A binder for this site on a DUF4926 domain-containing protein faces a mixed chemical problem. Acidic side chains lie among aliphatic and aromatic ones on a set of strands, flanked by loops rich in backbone polar groups. Covering nonpolar surface is generally rewarding, but burying a charge without a partner is costly.

Target sequence: MEFNQYDVVKVLEIHNPEKLKGCGSGIGYSSPKIGDIGTIVEIYTDPFLGYDIECSDEQGITKWLTTFQPSEIKMELV

Starting nanobody (VHH): EVQLVESGGGLVQPGGSLRLSCAASGFTFSSHSMSWVRQAPGKGLEWVSYINRSGDHTNYADSVKGRFTISRDNSKNTLYLQMNSLRAEDTASYYCARLEPFGFRFDVWGQGTLVTVSS

Computed backbone of the complex, before any changes:
């Protein structure tokens, strides 16, 4: 496990096209984009490794929050 | 049977407060992030607030930030929404919703509790 809860990450690649469409829970007002800076707010290890990542705007309002499995995203620590 | 049951809605004056509760049963409550979602009469669904599994991270829609507080008690399988400084535009049915982590969608909903803010 390479990342920790509350790590700040930059999104480098998104490998799940459904995450680009803005479909889902309705949390936030946009969809994930390459270059976004997000915070890991949950890490799941059972049944699979997954990260809930939240990206907020300059006012601290959530732009998006969703789960990525490692295969769905390439990201780097900021 | 997986269930979410909201309570605590009612009629309240502008500037007033209400506390909503959501009792969860039939699943491991502490394993799921949760949200409140509302629907004003004749409008679509509006996400209100999110809380992670442990309750140490929360977020809010801009329209309620600073006035509403989401919390949870995992020992009681209960989600809460404290609503302060209520306004007429907060009038809605409020739904408790369970988040599915790997589909990242709300997969279980309660029946809702009506909050009416009116003088």
């Amino acid at each position: 496990m390479e990342f920790n809860q509350y790590d700040v990450v930059k999104v480098l690649e998104i490998h799940n096209p459904e995450k680009l469409k803005g479909c889902g829970s309705g949390i936030g007002y946009s969809s994930p984009k390459i270059g976004d800076i997000g915070t890991i707010v949950e890490i799941y290890t059972d049944p699979f490794l997954g990260y809930d990542i939240e990206c907020s705007d300059e006012q601290g309002i959530t732009k998006w929050l969703t789960t990525f499995q490692p295969s769905e995203i390439k990201m780097e620590l900021v | 049977e997986v269930q979410l049951v909201e309570s605590g809605g009612g009629l309240v004056q502008p500037g007033g407060s209400l506390r909503l509760s959501c009792a969860a049963s039939g699943f491991t409550f502490s394993s799921h992030s949760m949200s409140w979602v509302r629907q004003a009469p004749g409008k679509g669904l509006e996400w209100v607030s999110y809380i992670n599994r442990s309750g140490d991270h929360t977020n809010y829609a801009d329209s309620v930030k600073g006035r509403f507080t989401i919390s949870r008690d995992n020992s009681k399988n209960t989600l809460y929404l404290q609503m302060n400084s209520l306004r007429a535009e907060d009038t809605a049915s409020y739904y408790c919703a369970r988040l599915e982590p790997f589909g990242f969608r709300f997969d279980v909903w309660g029946q809702g509790t009506l909050v009416t803010v009116s003088s």

Residues are numbered sequentially along each chain, without an antibody numbering scheme, and edits always refer to the binder. Every structure and binding outcome here comes from computation rather than experiment. Each step modifies the best design so far and is compared with it.

## Step 1: D56T

D56T is predicted to be unfavorable for binding. In CDR2, the aspartate both hydrogen-bonds to target Y6 and lies against it. Threonine keeps the bond but loses the packing, which may explain the decline. The starting design stays.

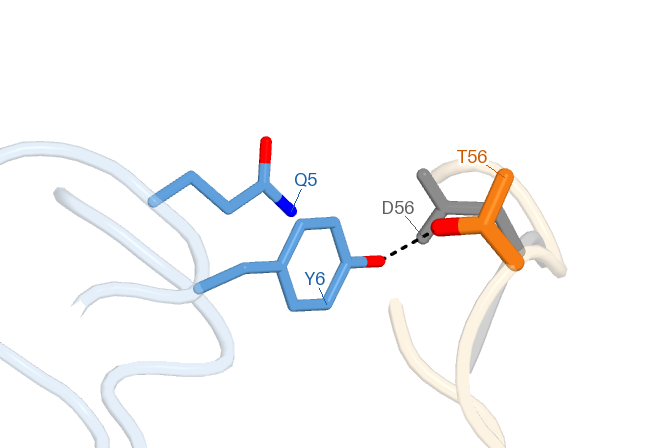
D56T near target Q5 and Y6, with the old side chain gray, the new one orange and target residues blue. In every panel, a dashed line is a polar contact in that particular model; the discussion ignores those that don't recur across predictions.

## Step 2: S35L/S54R/N59Y/F104Y

The computed call for S35L/S54R/N59Y/F104Y is that binding goes down. The leucine reaches target I27, the arginine bonds to target Q5 and Y6, and binder Y59 trades a hydrogen bond to target E54 for packing. In CDR3, however, Y104 abandons the phenylalanine's contacts with target S25, I27 and L65 through T67. These losses may outweigh the gains, and the edits are dropped.

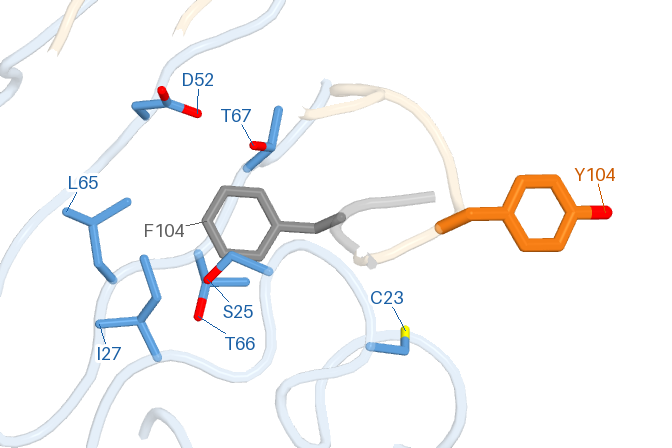
F104Y with target S25, I27, L65 and T67.

## Step 3: Y50V/R53N/N59L/F102Y

The predicted effect of Y50V/R53N/N59L/F102Y is severely detrimental. The variant cannot be placed reliably, so its contacts are unknown. It gives up the binder Y50 ring that covers target I27 and L65, along with the R53 salt bridge to target E42, but no single edit can be blamed.

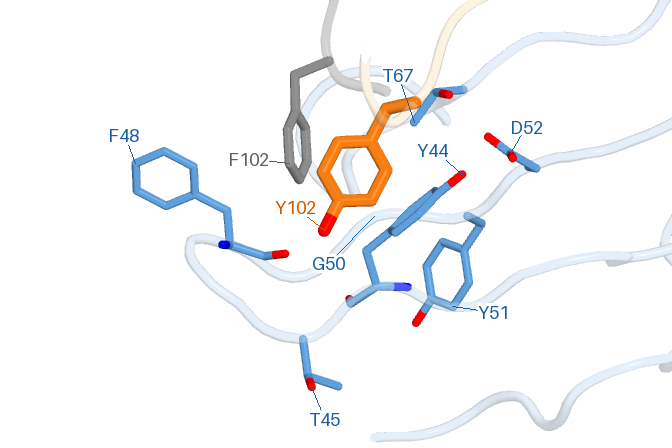
F102Y near target Y44, F48 and T67, with the variant laid onto the earlier design's pose.

## Step 4: N52I

For N52I, predicted affinity goes up. This CDR2 asparagine hydrogen-bonds to target E42 and the V41 backbone, whereas isoleucine rests against both residues. Binder S33 now bonds to target E42 and binder Y50 to target E54, although contacts with target Y6 fade. Nonpolar cover for the valine seems worthwhile when a neighbor satisfies the acid. N52I is carried forward.

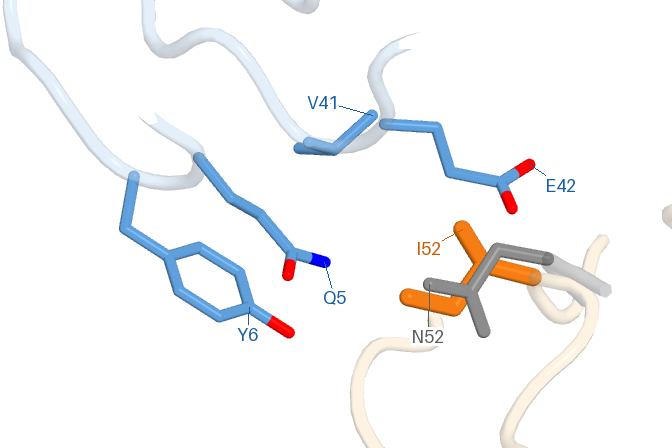
N52I beside target V41 and E42.

## Step 5: F102Y

The F102Y variant is expected to bind more weakly than the best design so far. The CDR3 phenylalanine touches target Y44, P47 through G50, T67 and Q69. Tyrosine gains a hydrogen bond to the target F48 backbone but retains packing only with P47, F48 and T67. Here the bond apparently does not repay the lost coverage.

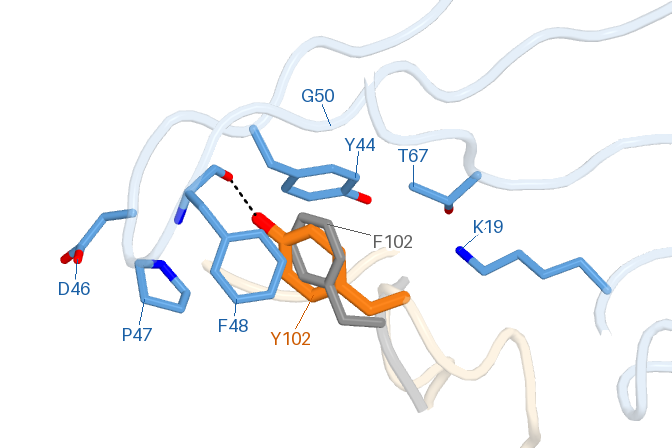
F102Y with target Y44, P47, F48 and T67.

## Step 6: L99K

With L99K, the complex is predicted to form less readily. The CDR3 leucine touches target I27; lysine instead forms a salt bridge with target D52, bonds to T67 and lies along L65. Binder P101 meanwhile loses its packing against target Y44 and T67. That loss, or the cost of stripping water from the charges, may offset the new pairing. Leucine stays.

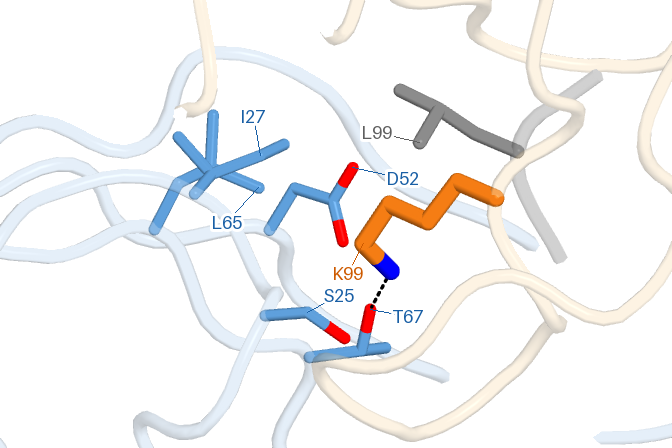
L99K among target I27, D52, L65 and T67.

## Step 7: R53F

R53F is predicted to be strongly unfavorable for binding, and no reliable pose emerges. The CDR2 arginine pairs with target E42, bonds to the I43 backbone and lies against Y44. Phenylalanine offers neither a charge nor a side-chain donor, which suggests that arginine's polar chemistry anchors this region.

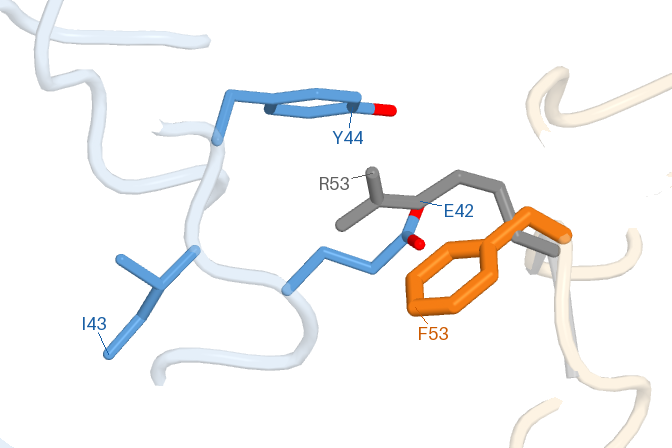
R53F near target E42, I43 and Y44, with the variant laid onto the earlier design's pose.

## Step 8: F104Y

The computed call for F104Y is that binding stays about flat. In the design carrying N52I, binder F104 has no persistent target contact. Tyrosine reaches target K19 and makes a main-chain hydrogen bond with S25, while binder F106 leaves target G26. The exchange appears even and is not kept.

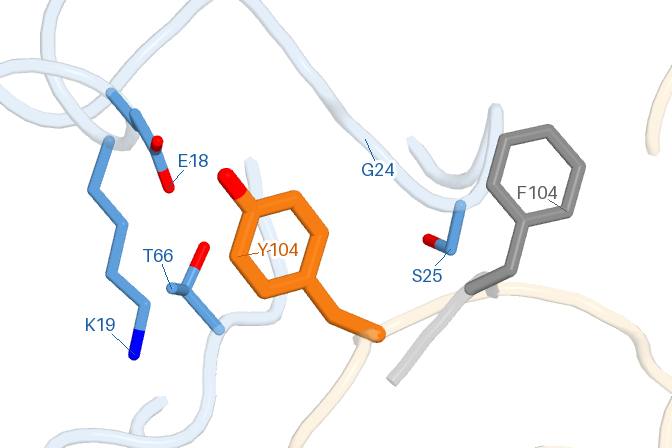
F104Y near target K19 and S25, with the old binder laid onto the new pose.

## Step 9: Y50F/D56K/F102Y/F106H

The predicted effect of Y50F/D56K/F102Y/F106H is very detrimental. Binder F50 cannot bond to target E54, binder K56 finds no partner, and H106 leaves target I27. Binder Y102 bonds to the target D46 and F48 backbone. At target E42, binder S33 loses its bond and R53 its backbone bond and packing. A weakened hold on the acids is a plausible cause, despite a new bond from binder S54 to target E42.

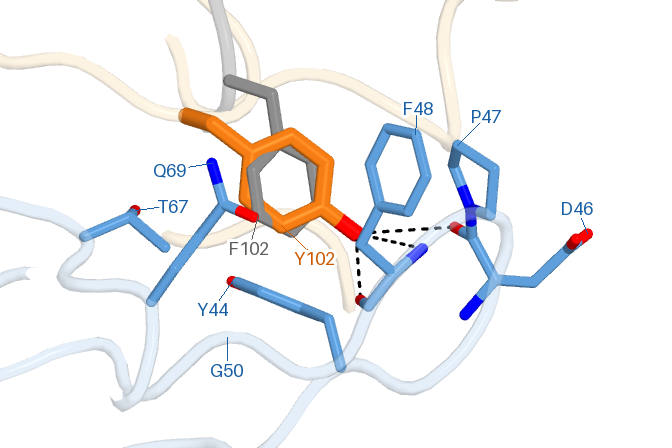
F102Y with target D46, P47, F48 and T67.

## Step 10: S33N/D56N/P101S/F102L

For S33N/D56N/P101S/F102L, predicted affinity falls sharply, and the variant has no dependable placement. The edits replace the CDR1 serine that bonds to target E42 and Y44, and the CDR3 proline and phenylalanine that cover target Y44 and T67. Disturbing both regions may be too much, but the individual effects are unresolved.

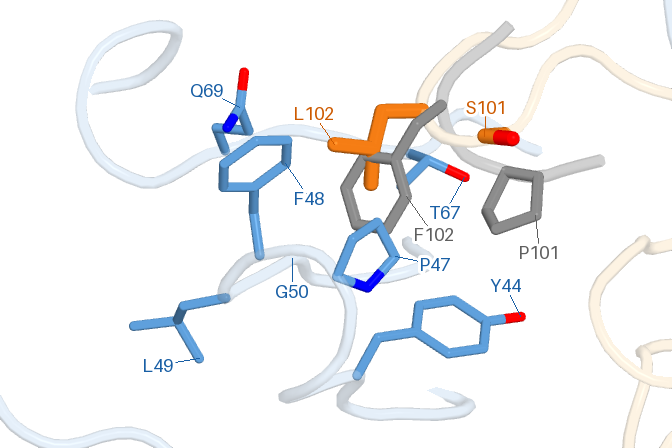
F102L and P101S near target Y44, F48 and T67.

## Step 11: S33T/L99K/F102Y/F104Y

The S33T/L99K/F102Y/F104Y variant is expected to bind more strongly than the best design so far. Binder T33 keeps the bond to target E42, and K99 pairs with target D52. Binder Y102 bonds to the target F48 backbone while still covering Y44 and G50. Binder Y104 bonds to the target K21 backbone and touches G22, C23 and T66, and binder G103 gains a main-chain bond with target T67.

None of the CDR3 edits helps alone, so they may cooperate in seating the loop, although S33T is never isolated and could contribute. All four are carried forward.

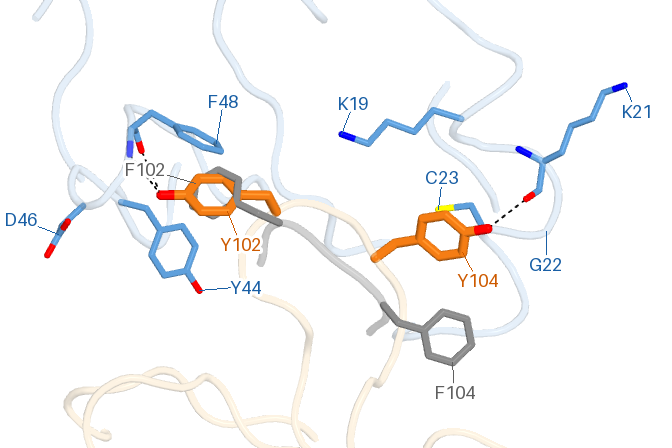
F102Y and F104Y with target K21, G22, C23, Y44 and F48.

## Step 12: I52S/Y102F/G103S/F106V

With I52S/Y102F/G103S/F106V, the complex is predicted to form far less readily. Binder S52 no longer covers target V41, V106 leaves target G26 and I27, and F102 lacks the bond to target F48. Binder S103 preserves the main-chain link to target T67. Reduced nonpolar coverage may contribute, and the set is discarded.

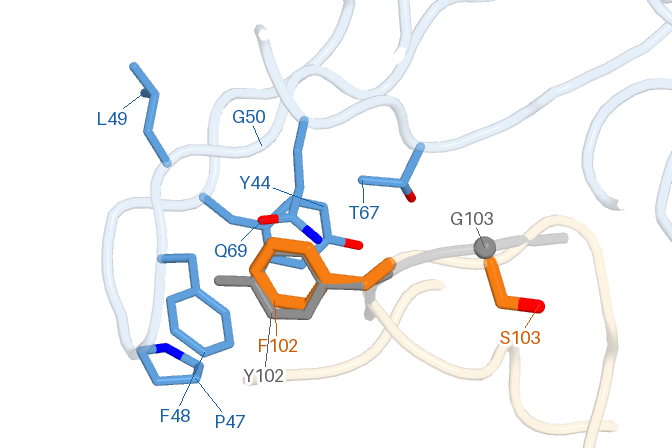
Y102F and G103S near target Y44, F48 and T67.

## Step 13: H32Y/T33S/Y104P/R105Y

H32Y/T33S/Y104P/R105Y is predicted to be unfavorable for binding. Binder position 32 remains out of contact, S33 still bonds to target E42, and Y105 picks up target G24. Proline touches target C23 and bonds through its backbone to S25, but loses the tyrosine's bond to K21. The link from binder G103 to target T67 also disappears, perhaps because proline reshapes the loop.

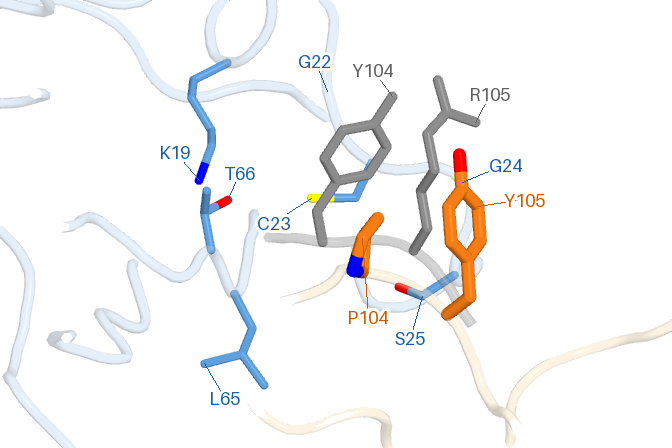
Y104P and R105Y near target G22, C23, G24 and S25.

## Step 14: I52Y

The computed call for I52Y is that binding drops steeply. Tyrosine retains contact with target V41 and E42, reaches L65 and bonds to target D52. Yet binder T33 loses its bond to target E42, and R53 loses its backbone bond and packing there. The larger ring probably displaces these neighbors, so extra contacts can come at a net cost. Isoleucine stays.

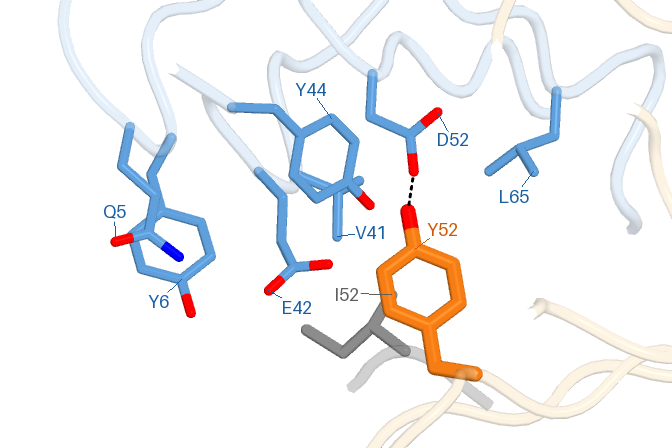
I52Y among target V41, E42, D52 and L65.

## Step 15: K99R/P101S/Y102I/G103K

The predicted effect of K99R/P101S/Y102I/G103K is heavily detrimental. Arginine preserves the salt bridge to target D52, but binder positions 101 and 103 lose their backbone bonds to target T67. Binder I102 touches only target F48, and Y104 shifts away from target K21. Retaining the charge pair apparently cannot make up for a rearranged CDR3.

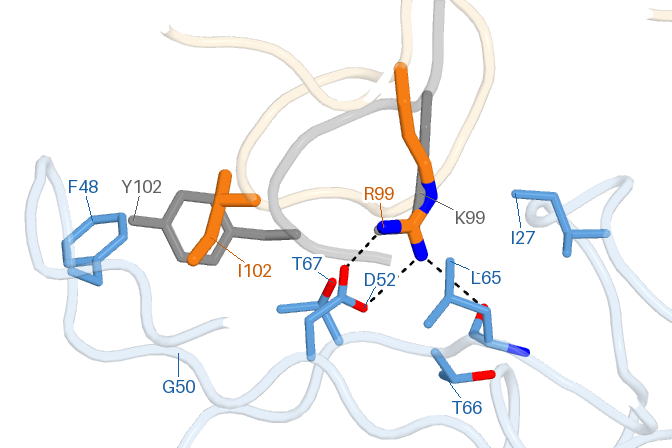
Y102I and K99R with target F48, D52, L65 and T67.

## Step 16: Y50F/H57I/Y104M/R105Q

For Y50F/H57I/Y104M/R105Q, predicted affinity is about level. Binder F50 and I57 give up hydrogen bonds to target E54 but keep their packing, with F50 adding target T62. Binder M104 retains only target T66, and Q105 grazes target S25. The lost bonds seem dispensable in this combination, though the contacts do not clearly explain why. The edits are not adopted.

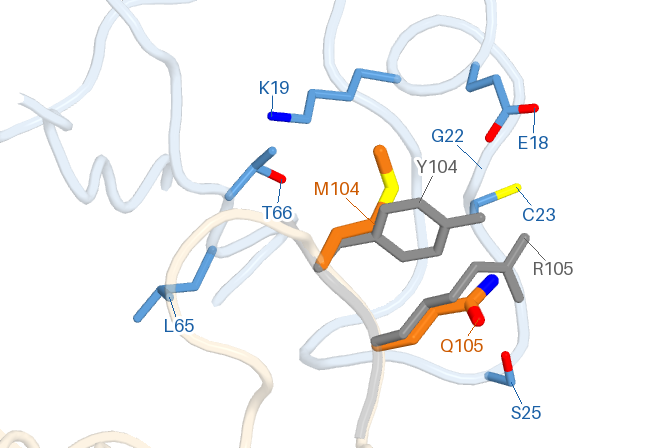
Y104M and R105Q near target C23, S25 and T66.

## Step 17: S35G

The S35G variant is expected to bind on par with the best design so far. This CDR1 serine only brushes target I27, and glycine makes no lasting contact, so there is presumably little to lose. Serine stays.

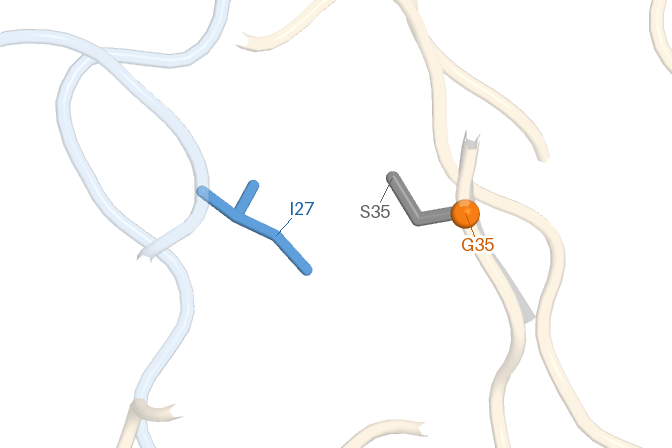
S35G near target I27.

## Step 18: I52A/Y102N/G103N/F106L

With I52A/Y102N/G103N/F106L, the complex is predicted to form much less readily. Alanine loses target V41, while binder N102 keeps the bond to target F48 but none of the ring's packing. Binder N103 still bonds to target T67, L106 retains target G26 and I27, and Y104 loses target K21 and G22. Hydrogen bonds without the surrounding nonpolar contact appear insufficient.

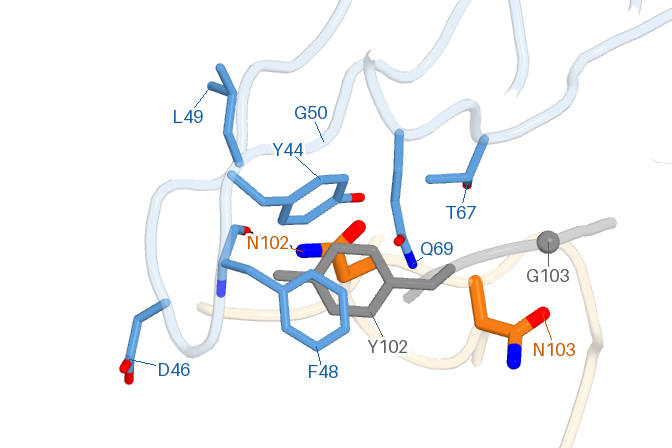
Y102N and G103N near target Y44, F48 and T67.

## What this target wants

The overall best design comes from step 11 and carries S33T/N52I/L99K/F102Y/F104Y. It is predicted to bind far better than the start, with moderate confidence in the modelled interface.

Final sequence: EVQLVESGGGLVQPGGSLRLSCAASGFTFSSHTMSWVRQAPGKGLEWVSYIIRSGDHTNYADSVKGRFTISRDNSKNTLYLQMNSLRAEDTASYYCARKEPYGYRFDVWGQGTLVTVSS

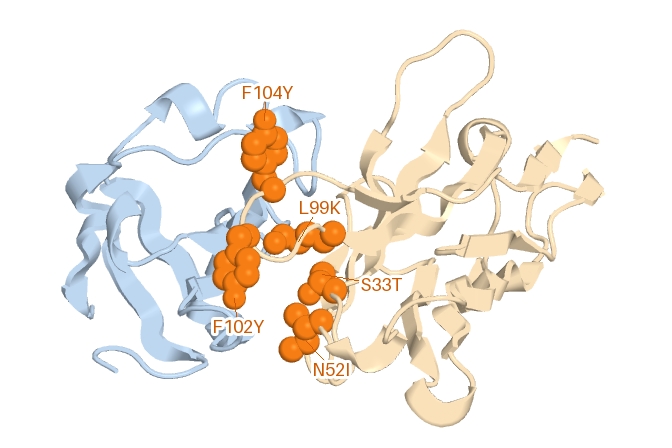
The whole final complex, with the target pale blue, the binder pale orange and side chains that differ from the start as orange spheres.

The predictions favor a binder that satisfies target E42 while covering the neighboring V41: arginine at binder position 53, a small hydroxyl-bearing residue at 33 and a medium-sized, branched nonpolar residue at 52. Binder W47, Y50 and F106 supply aromatic cover for target I27, while the hydrogen bonds from binder Y50 and H57 to target E54 appear negotiable.

In CDR3, the predictions favor a combination: lysine at 99 for target D52, an aromatic ring at 102 against target Y44, P47 and F48, and tyrosine at 104 beside target K21 through C23. Binder P101 and G103 bond to target T67 through the backbone and are best retained.

They argue against replacing binder R53 or putting a bulky ring at 52 and, less directly, against shrinking 52 or removing the ring at 102. Above all, avoid judging a new hydrogen bond or salt bridge without checking what its neighbors lose.